Designing a small protein to sit against a plasmid stabilization protein

The target is a bacterial plasmid stabilization protein, and the sequence shown may be one domain of it. The binder is an 82-residue minibinder. All structures and outcomes described here were computed by a structure prediction model, not measured, and whether any of these designs really binds is unknown.

Target sequence: MRVVYHPDAEAELTEAALYYDQRVPGLGDSFLRAFESALAEIEKQPQWWPIVEGDLRYRSLRRFPYAVYYRIVDDELRILVVKHHKRHPDYWRYRLRDER

Starting binder sequence: MTAKEKIVEAGKEYLRKKYPGFSDDAEVVVEEDGGLLTALITVPTDEGTVAVEFEYEMPEDFTEDDPIEPADLDVYEIPLSQ

The starting design laid its four strands, plus the loop near its end, across target helices and nearby loops. In the middle, binder Leu40, Ala51, Ile78 and Leu80 rested against target Leu27. On one side, binder Glu31 hydrogen-bonded to target Tyr19 and formed a salt bridge with target Arg23. On the other, binder Glu55 and Asp74 formed salt bridges with target Lys86, and binder Tyr76 covered target Arg63, Phe64 and Pro65. The interface was therefore a greasy centre with charged pairs around it. Each round below changed one or more binder residues in the current lead, which was at first this starting design.

The first round combined three swaps: Glu31 to Trp on strand 1, Tyr76 to Leu on strand 4 and Leu80 to Asn in the loop. Together they were predicted to be very harmful, so the starting design stayed the current lead. Before the change, Glu31 paired with target Tyr19 and Arg23, Tyr76 covered target Arg63, Phe64 and Pro65, and Leu80 touched target Leu27. Afterwards the model could not place the binder reliably, so there were no new contacts to read. Losing a charge, an aromatic ring and a greasy side chain may all have mattered, but this round cannot separate them.

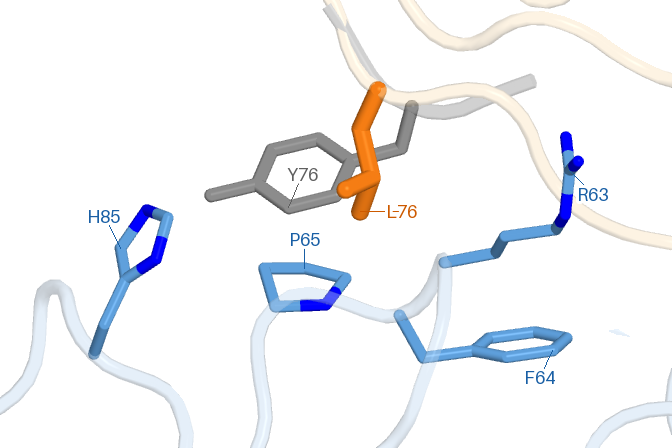
Tyr76 to Leu on the binder, near target Arg63, Phe64, Pro65 and His85, with the old side chain in gray, the new one in orange and the target's residues in blue. Throughout, dashed lines are the polar contacts of just the one model drawn; only those that persist from model to model count as bonds in the text.

The next round joined Asp33 to Glu on strand 1, Glu77 to Gln on strand 4 and Leu80 to Ile in the loop. The set was predicted to be harmless, with no clear change, and the current lead was kept as it was. The backbone hydrogen bond from residue 77 to target Arg63 was lost, but binder Pro79 gained one to target Ser30. Ile80 left target Leu27 and settled against target Val24 and Gly26. Since Ile is about as greasy as Leu, the loop probably kept much of its character.

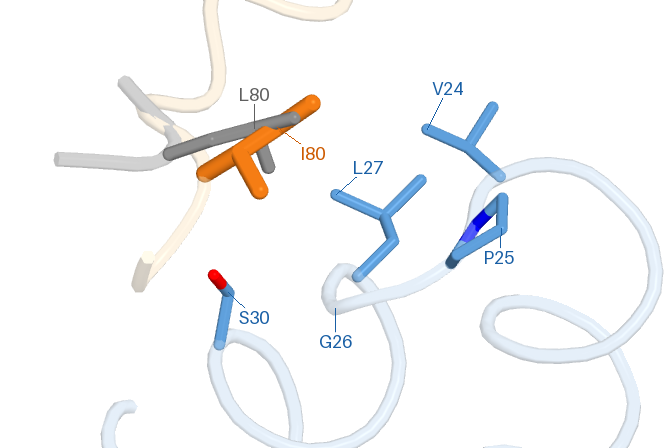
Leu80 to Ile on the binder, beside target Val24, Pro25, Gly26, Leu27 and Ser30.

Then came a single swap on strand 2, Leu40 to Phe. It was expected to help, and Phe40 was carried forward in a new current lead. Leu40 had touched only target Leu27, whereas Phe40 reached target Tyr19, Tyr20, Arg23, Val24 and Leu27. Binder Ala51 also came up against target Val24. The larger aromatic side chain likely covered more of this mixed greasy and aromatic surface.

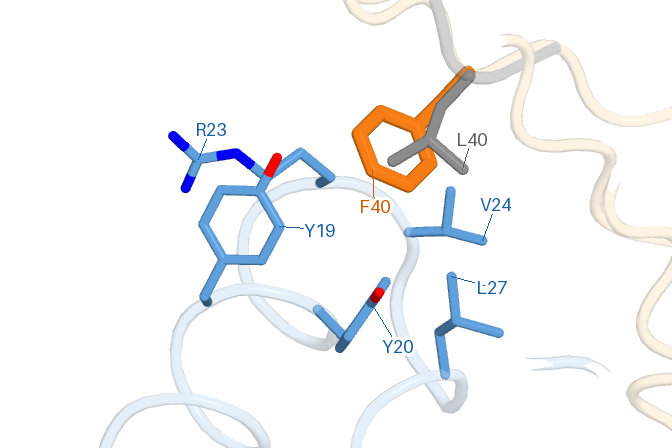
Leu40 to Phe on the binder, among target Tyr19, Tyr20, Arg23, Val24 and Leu27.

The following round tested Leu80 to Glu in the loop, alone. It was expected to hurt, and the current lead kept Leu80. The leucine had rested on target Leu27, while the glutamate held no steady contact with the target. A charged side chain has little to gain beside a greasy one, which probably explains the loss.

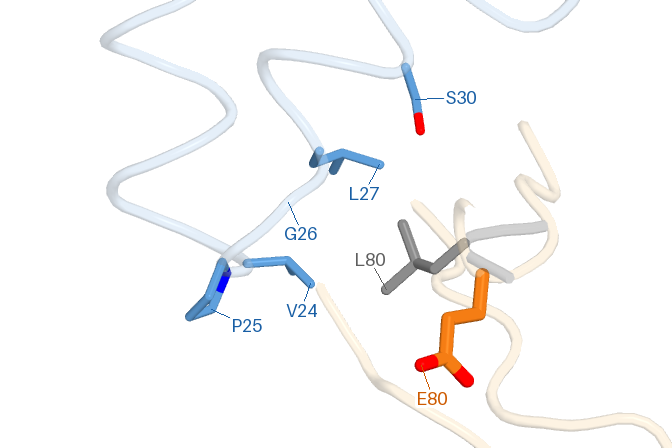
Leu80 to Glu on the binder, near target Val24, Pro25, Gly26, Leu27 and Ser30.

Three swaps were made together next: Thr42 to Tyr on strand 2, Glu57 to Asp on strand 3 and Tyr76 to Glu on strand 4. The combination was predicted to be very harmful, and none of it was kept. In the current lead, Thr42 met target Val24, Glu57 lay along target Lys86, and Tyr76 covered target Arg63, Phe64 and Pro65. The changed binder had no reliable placement, so its contacts cannot show which swap did the damage. Replacing an aromatic ring with a charge beside Phe64 is one plausible contributor.

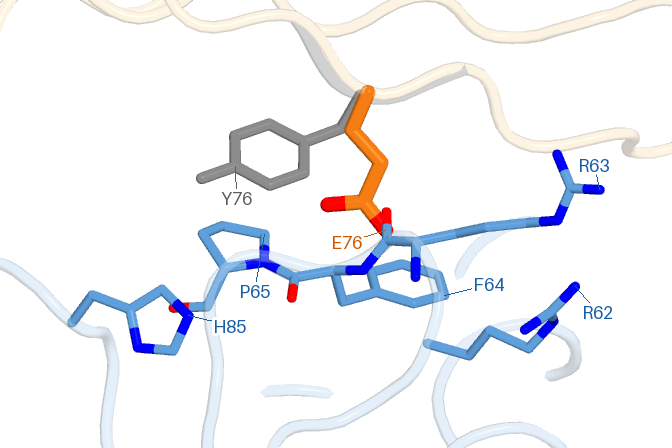
Tyr76 to Glu on the binder, laid onto the earlier design's pose, near target Arg62, Arg63, Phe64, Pro65 and His85.

Strand 4 was changed again with Ile78 to Trp, on its own. This swap was predicted to be very harmful, and Ile78 stayed. Ile78 had touched target Leu27, Arg63 and Phe64. Trp78 met target Tyr20, Leu27 and Phe64, and its side chain hydrogen-bonded to the backbone of target Arg63. Elsewhere, though, binder Glu31 lost its hydrogen bond to target Tyr19, and Phe40 lost contact with that same tyrosine. Trp is much bulkier than Ile, so it may have disturbed its neighbours despite its own contacts.

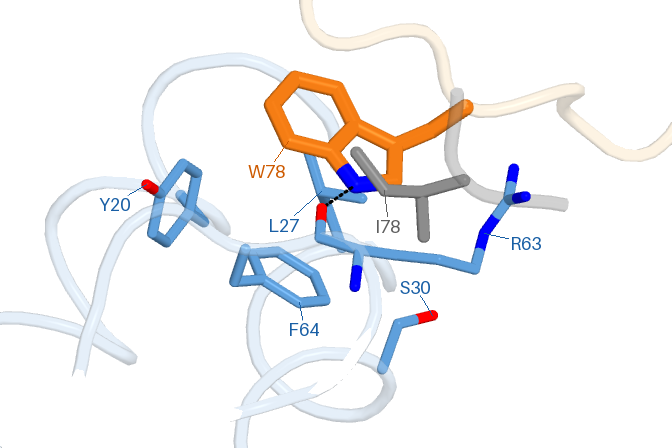
Ile78 to Trp on the binder, near target Tyr20, Leu27, Ser30, Arg63 and Phe64.

Another round enlarged a small residue on strand 3, Ala51 to Tyr. It was expected to hurt, and the current lead kept Ala51. The alanine had touched target Val24 and Leu27; the tyrosine kept both and added contact and a hydrogen bond with target Arg23. Meanwhile Phe40 lost target Tyr19 and Tyr20, and Glu31 lost its packing against Tyr19. The likely reason is size: the gains at 51 came with losses around it.

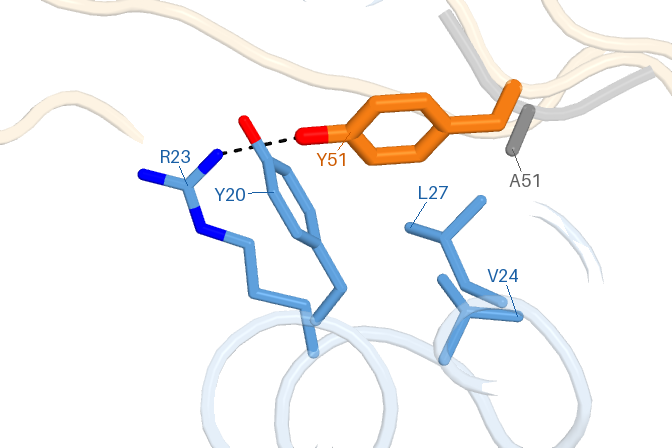
Ala51 to Tyr on the binder, near target Tyr20, Arg23, Val24 and Leu27.

The round after that paired two strand 3 swaps, Glu53 to Arg and Glu55 to Asp, with Leu80 to Gln in the loop. Together they were predicted to be very harmful, and all three original residues remained. Arg53 kept the hydrogen bond to target Tyr20 and the contact with target Pro65. Asp55 kept its hydrogen bond to target His84 but lost Pro65 and the salt bridge with target Lys86. Gln80 made only faint contacts, and binder Glu57 came away from Lys86. The shorter acid and the more polar loop residue may both have contributed.

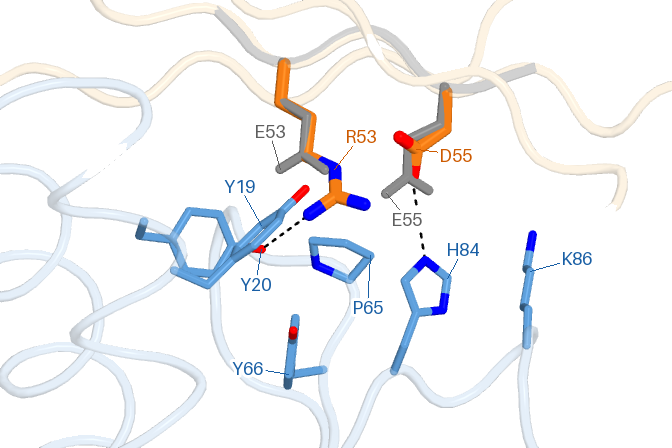
Glu53 to Arg and Glu55 to Asp on the binder, near target Tyr19, Tyr20, Pro65, Tyr66, His84 and Lys86.

Tyr76 was then changed to Met, with nothing else altered. The swap was predicted to be very harmful, and Tyr76 was retained. Met76 still touched target Arg63 and Pro65 but lost target Phe64. Here the result belongs to position 76 alone, and the missing aromatic ring is a likely cause.

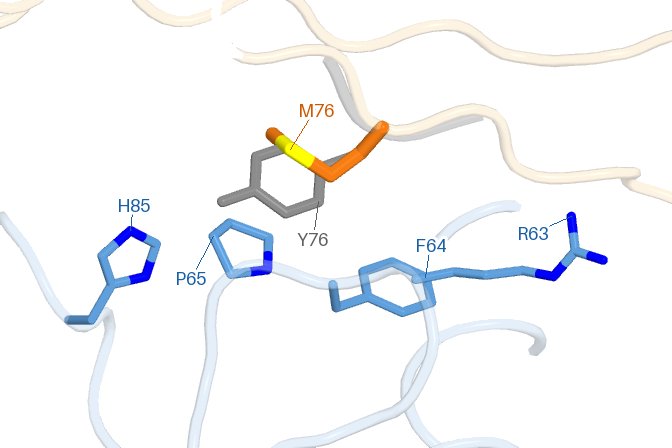
Tyr76 to Met on the binder, near target Arg63, Phe64, Pro65 and His85.

A further round combined Thr42 to Gln on strand 2, Glu53 to Leu on strand 3 and Ser81 to Asn in the loop. The set was expected to help, and all three joined Phe40 in a new current lead. Gln42 kept Thr42's contact with target Val24. Glu53 had hydrogen-bonded to target Tyr20 and touched Pro65; Leu53 rested against both. Residue 81 had no steady target contact before or after. Binder Leu80 gained target Val24, while Glu55 lost its salt bridge with target Lys86. A greasy residue suits Tyr20 and Pro65, but the credit cannot be divided among the swaps.

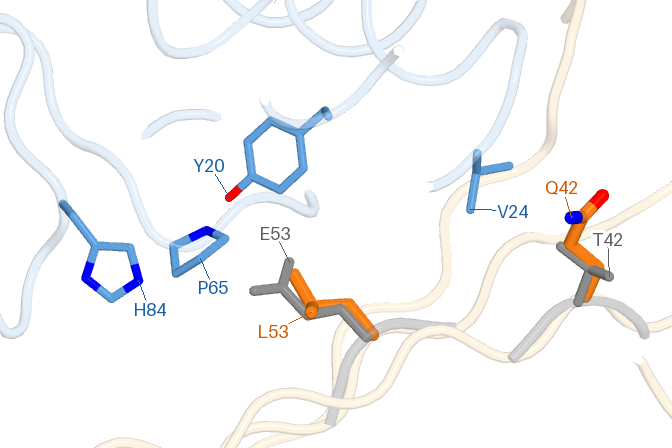
Glu53 to Leu and Thr42 to Gln on the binder, near target Tyr20, Val24, Pro65 and His84.

Strand 3 was tested again with Glu55 to Val alone. This was expected to hurt, so Glu55 stayed. Glu55 had rested on target Pro65 and hydrogen-bonded to target His84; Val55 made only slight contact with Pro65, His84 and Lys86. Binder Val29, Glu31 and Leu53 also lost contacts, although Asp33 gained a salt bridge with target Arg87. Valine cannot replace a side-chain hydrogen bond, which probably counted against it.

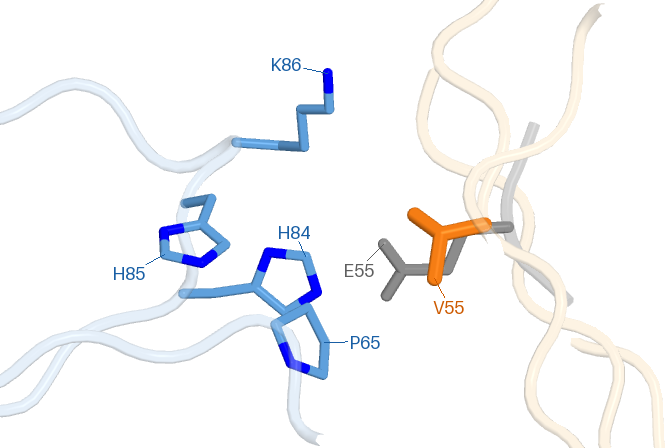
Glu55 to Val on the binder, near target Pro65, His84, His85 and Lys86.

On strand 2, Leu36 to Asn was tried by itself. It was predicted to be harmless, with about the same result, and the current lead kept Leu36. The leucine had lain against target Lys86, and the asparagine held no steady contact. That contact evidently counted for little in the prediction.

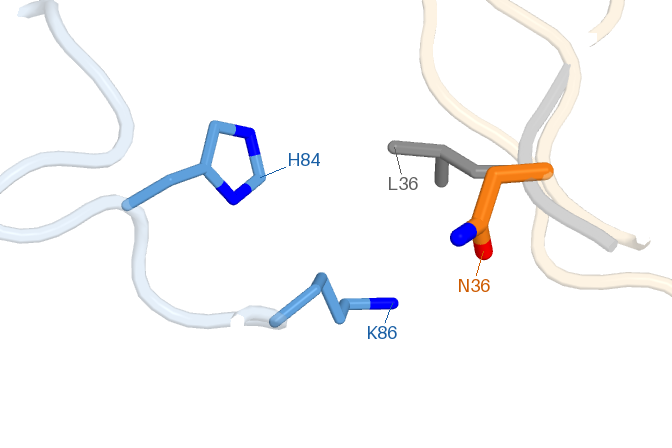
Leu36 to Asn on the binder, near target His84 and Lys86.

Thr38 to Ile, also on strand 2, came next. The swap was predicted to be neutral, and Thr38 remained. Both side chains only grazed target Tyr19, which fits the lack of change.

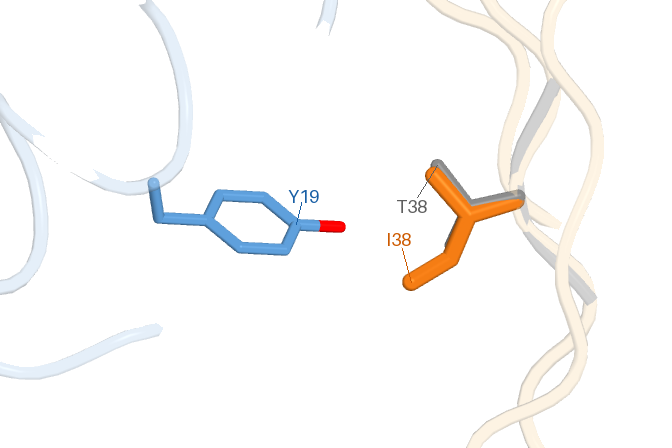
Thr38 to Ile on the binder, near target Tyr19.

The next set lay entirely on strand 3: Leu53 to Ile, Glu55 to Met and Glu57 to Arg. Together they were expected to hurt, and the current lead was unchanged. Ile53 kept target Tyr20 but lost Pro65. Met55 touched Pro65, His84 and Lys86 without Glu55's hydrogen bond to His84. Arg57's side chain hydrogen-bonded to the backbone of target Lys86, and binder Ile78 lost target Arg63. Replacing two acids near a lysine may have been unfavourable, though the shares are unknown.

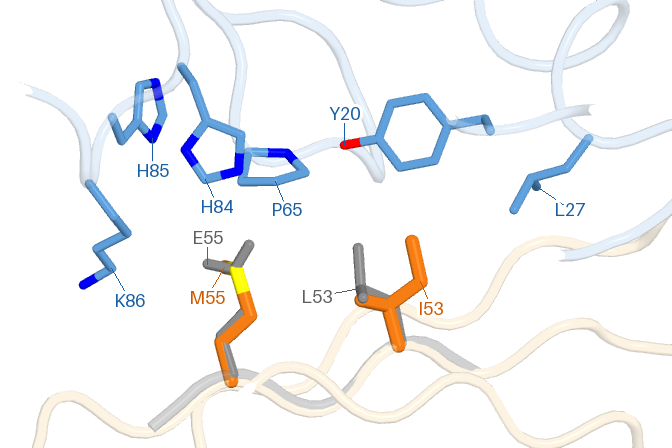
Glu55 to Met and Leu53 to Ile on the binder, near target Tyr20, Leu27, Pro65, His84, His85 and Lys86.

Another round brought together Glu31 to Arg on strand 1, Ile78 to Val on strand 4 and Asn81 to Asp in the loop. The combination was predicted to be harmful, and none was carried forward. Glu31 had bonded to target Tyr19 and Arg23, whereas Arg31 put a second positive charge close to Arg23. Val78 kept Ile78's contacts with target Leu27, Arg63 and Phe64, and residue 81 still had none. The like charges are a reasonable suspect, not a proven cause.

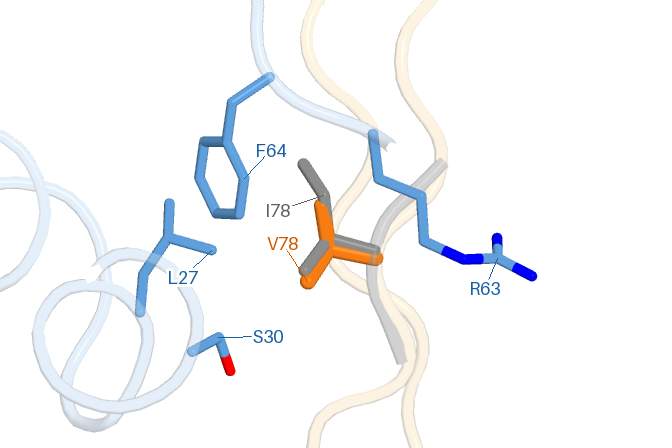
Ile78 to Val on the binder, near target Leu27, Ser30, Arg63 and Phe64.

Glu31 to Asp, Phe40 to Met and Ile78 to Met were then made together on strands 1, 2 and 4. They were predicted to be very harmful, leaving the current lead in place. Asp31 kept its hydrogen bond to target Tyr19 and its salt bridge with Arg23. Met40 held Tyr19, Arg23 and Val24 but lost Tyr20 and Leu27, while Met78 kept Ile78's contacts. Binder Asp74 also lost its salt bridge with target Lys86. Losing the aromatic ring at 40 may have contributed, but the swaps were not separated.

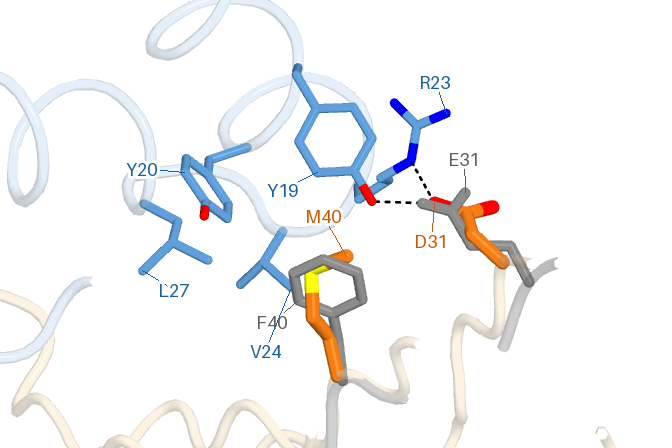
Phe40 to Met and Glu31 to Asp on the binder, near target Tyr19, Tyr20, Arg23, Val24 and Leu27.

One more round combined Ala51 to Ser and Glu57 to Met on strand 3 with Gln82 to Leu in the loop. The group was predicted to be harmless, about level with the current lead, which was kept. Ser51 grazed target Val24 and Leu27 just as Ala51 had. Met57 gained contact with target Lys86 while binder Leu36 lost it, and residue 82 gave up a faint touch on target Arg33. Serine is nearly as small as alanine, which fits the quiet result.

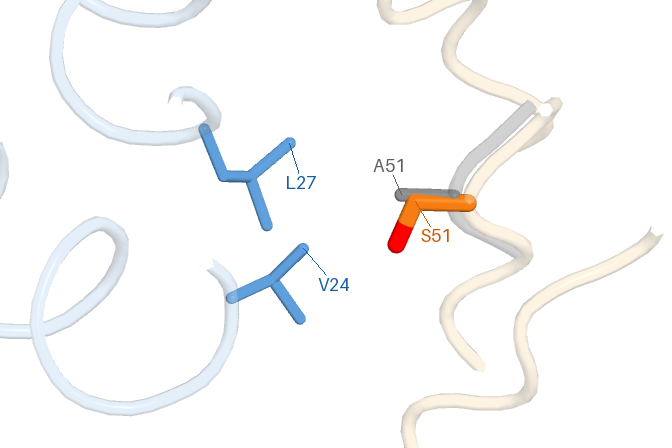
Ala51 to Ser on the binder, near target Val24 and Leu27.

The best design overall was therefore the starting binder with Leu40 to Phe, Thr42 to Gln, Glu53 to Leu and Ser81 to Asn. Its predicted gain over the start was large, and the model placed it with confidence.

Final binder sequence: MTAKEKIVEAGKEYLRKKYPGFSDDAEVVVEEDGGLLTAFIQVPTDEGTVAVLFEYEMPEDFTEDDPIEPADLDVYEIPLNQ

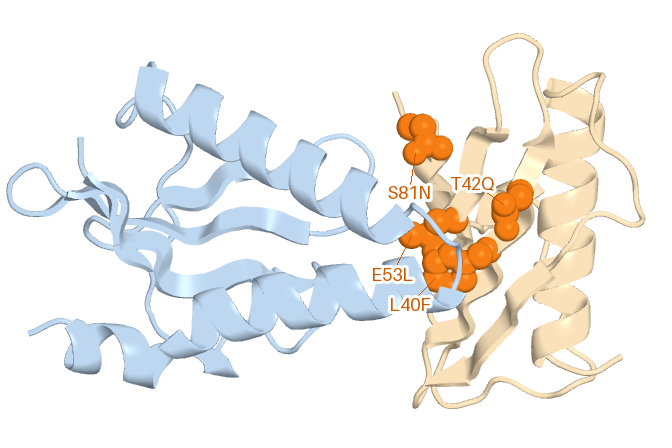
The whole final complex, with the target in pale blue, the binder in pale orange and the side chains that differ from the start as orange spheres.

What the predictions favor is a greasy, partly aromatic centre with well-placed acids around it. At binder position 40, Phe suits target Tyr19, Tyr20, Arg23, Val24 and Leu27, and its benefit was seen alone. At 76, Tyr is the clearest requirement: Met alone did great harm, and the groups containing Leu or Glu also failed. Position 78 favors Ile over bulky Trp; Val and Met kept its contacts but appeared only in harmful groups, so they remain unresolved. Position 80 wants a greasy residue, with Glu harmful alone and Ile tolerated in a group. Position 51 should stay small, since Tyr hurt while Ser was tolerated in a group.

Among the acids, Glu55 is worth keeping beside target Pro65 and His84, because Val hurt alone. Glu31 faces target Tyr19 and Arg23, and positive charge there looks unwise, though every swap at 31 came with others. Leu53 and Gln42 arrived in a helpful group, so their separate worth is unknown. Positions 36 and 38 tolerated the single swaps tried, leaving them freer for other needs. The main things to avoid are charge against the greasy centre, loss of the ring at 76, and bulk that gains contacts locally while its neighbours lose theirs.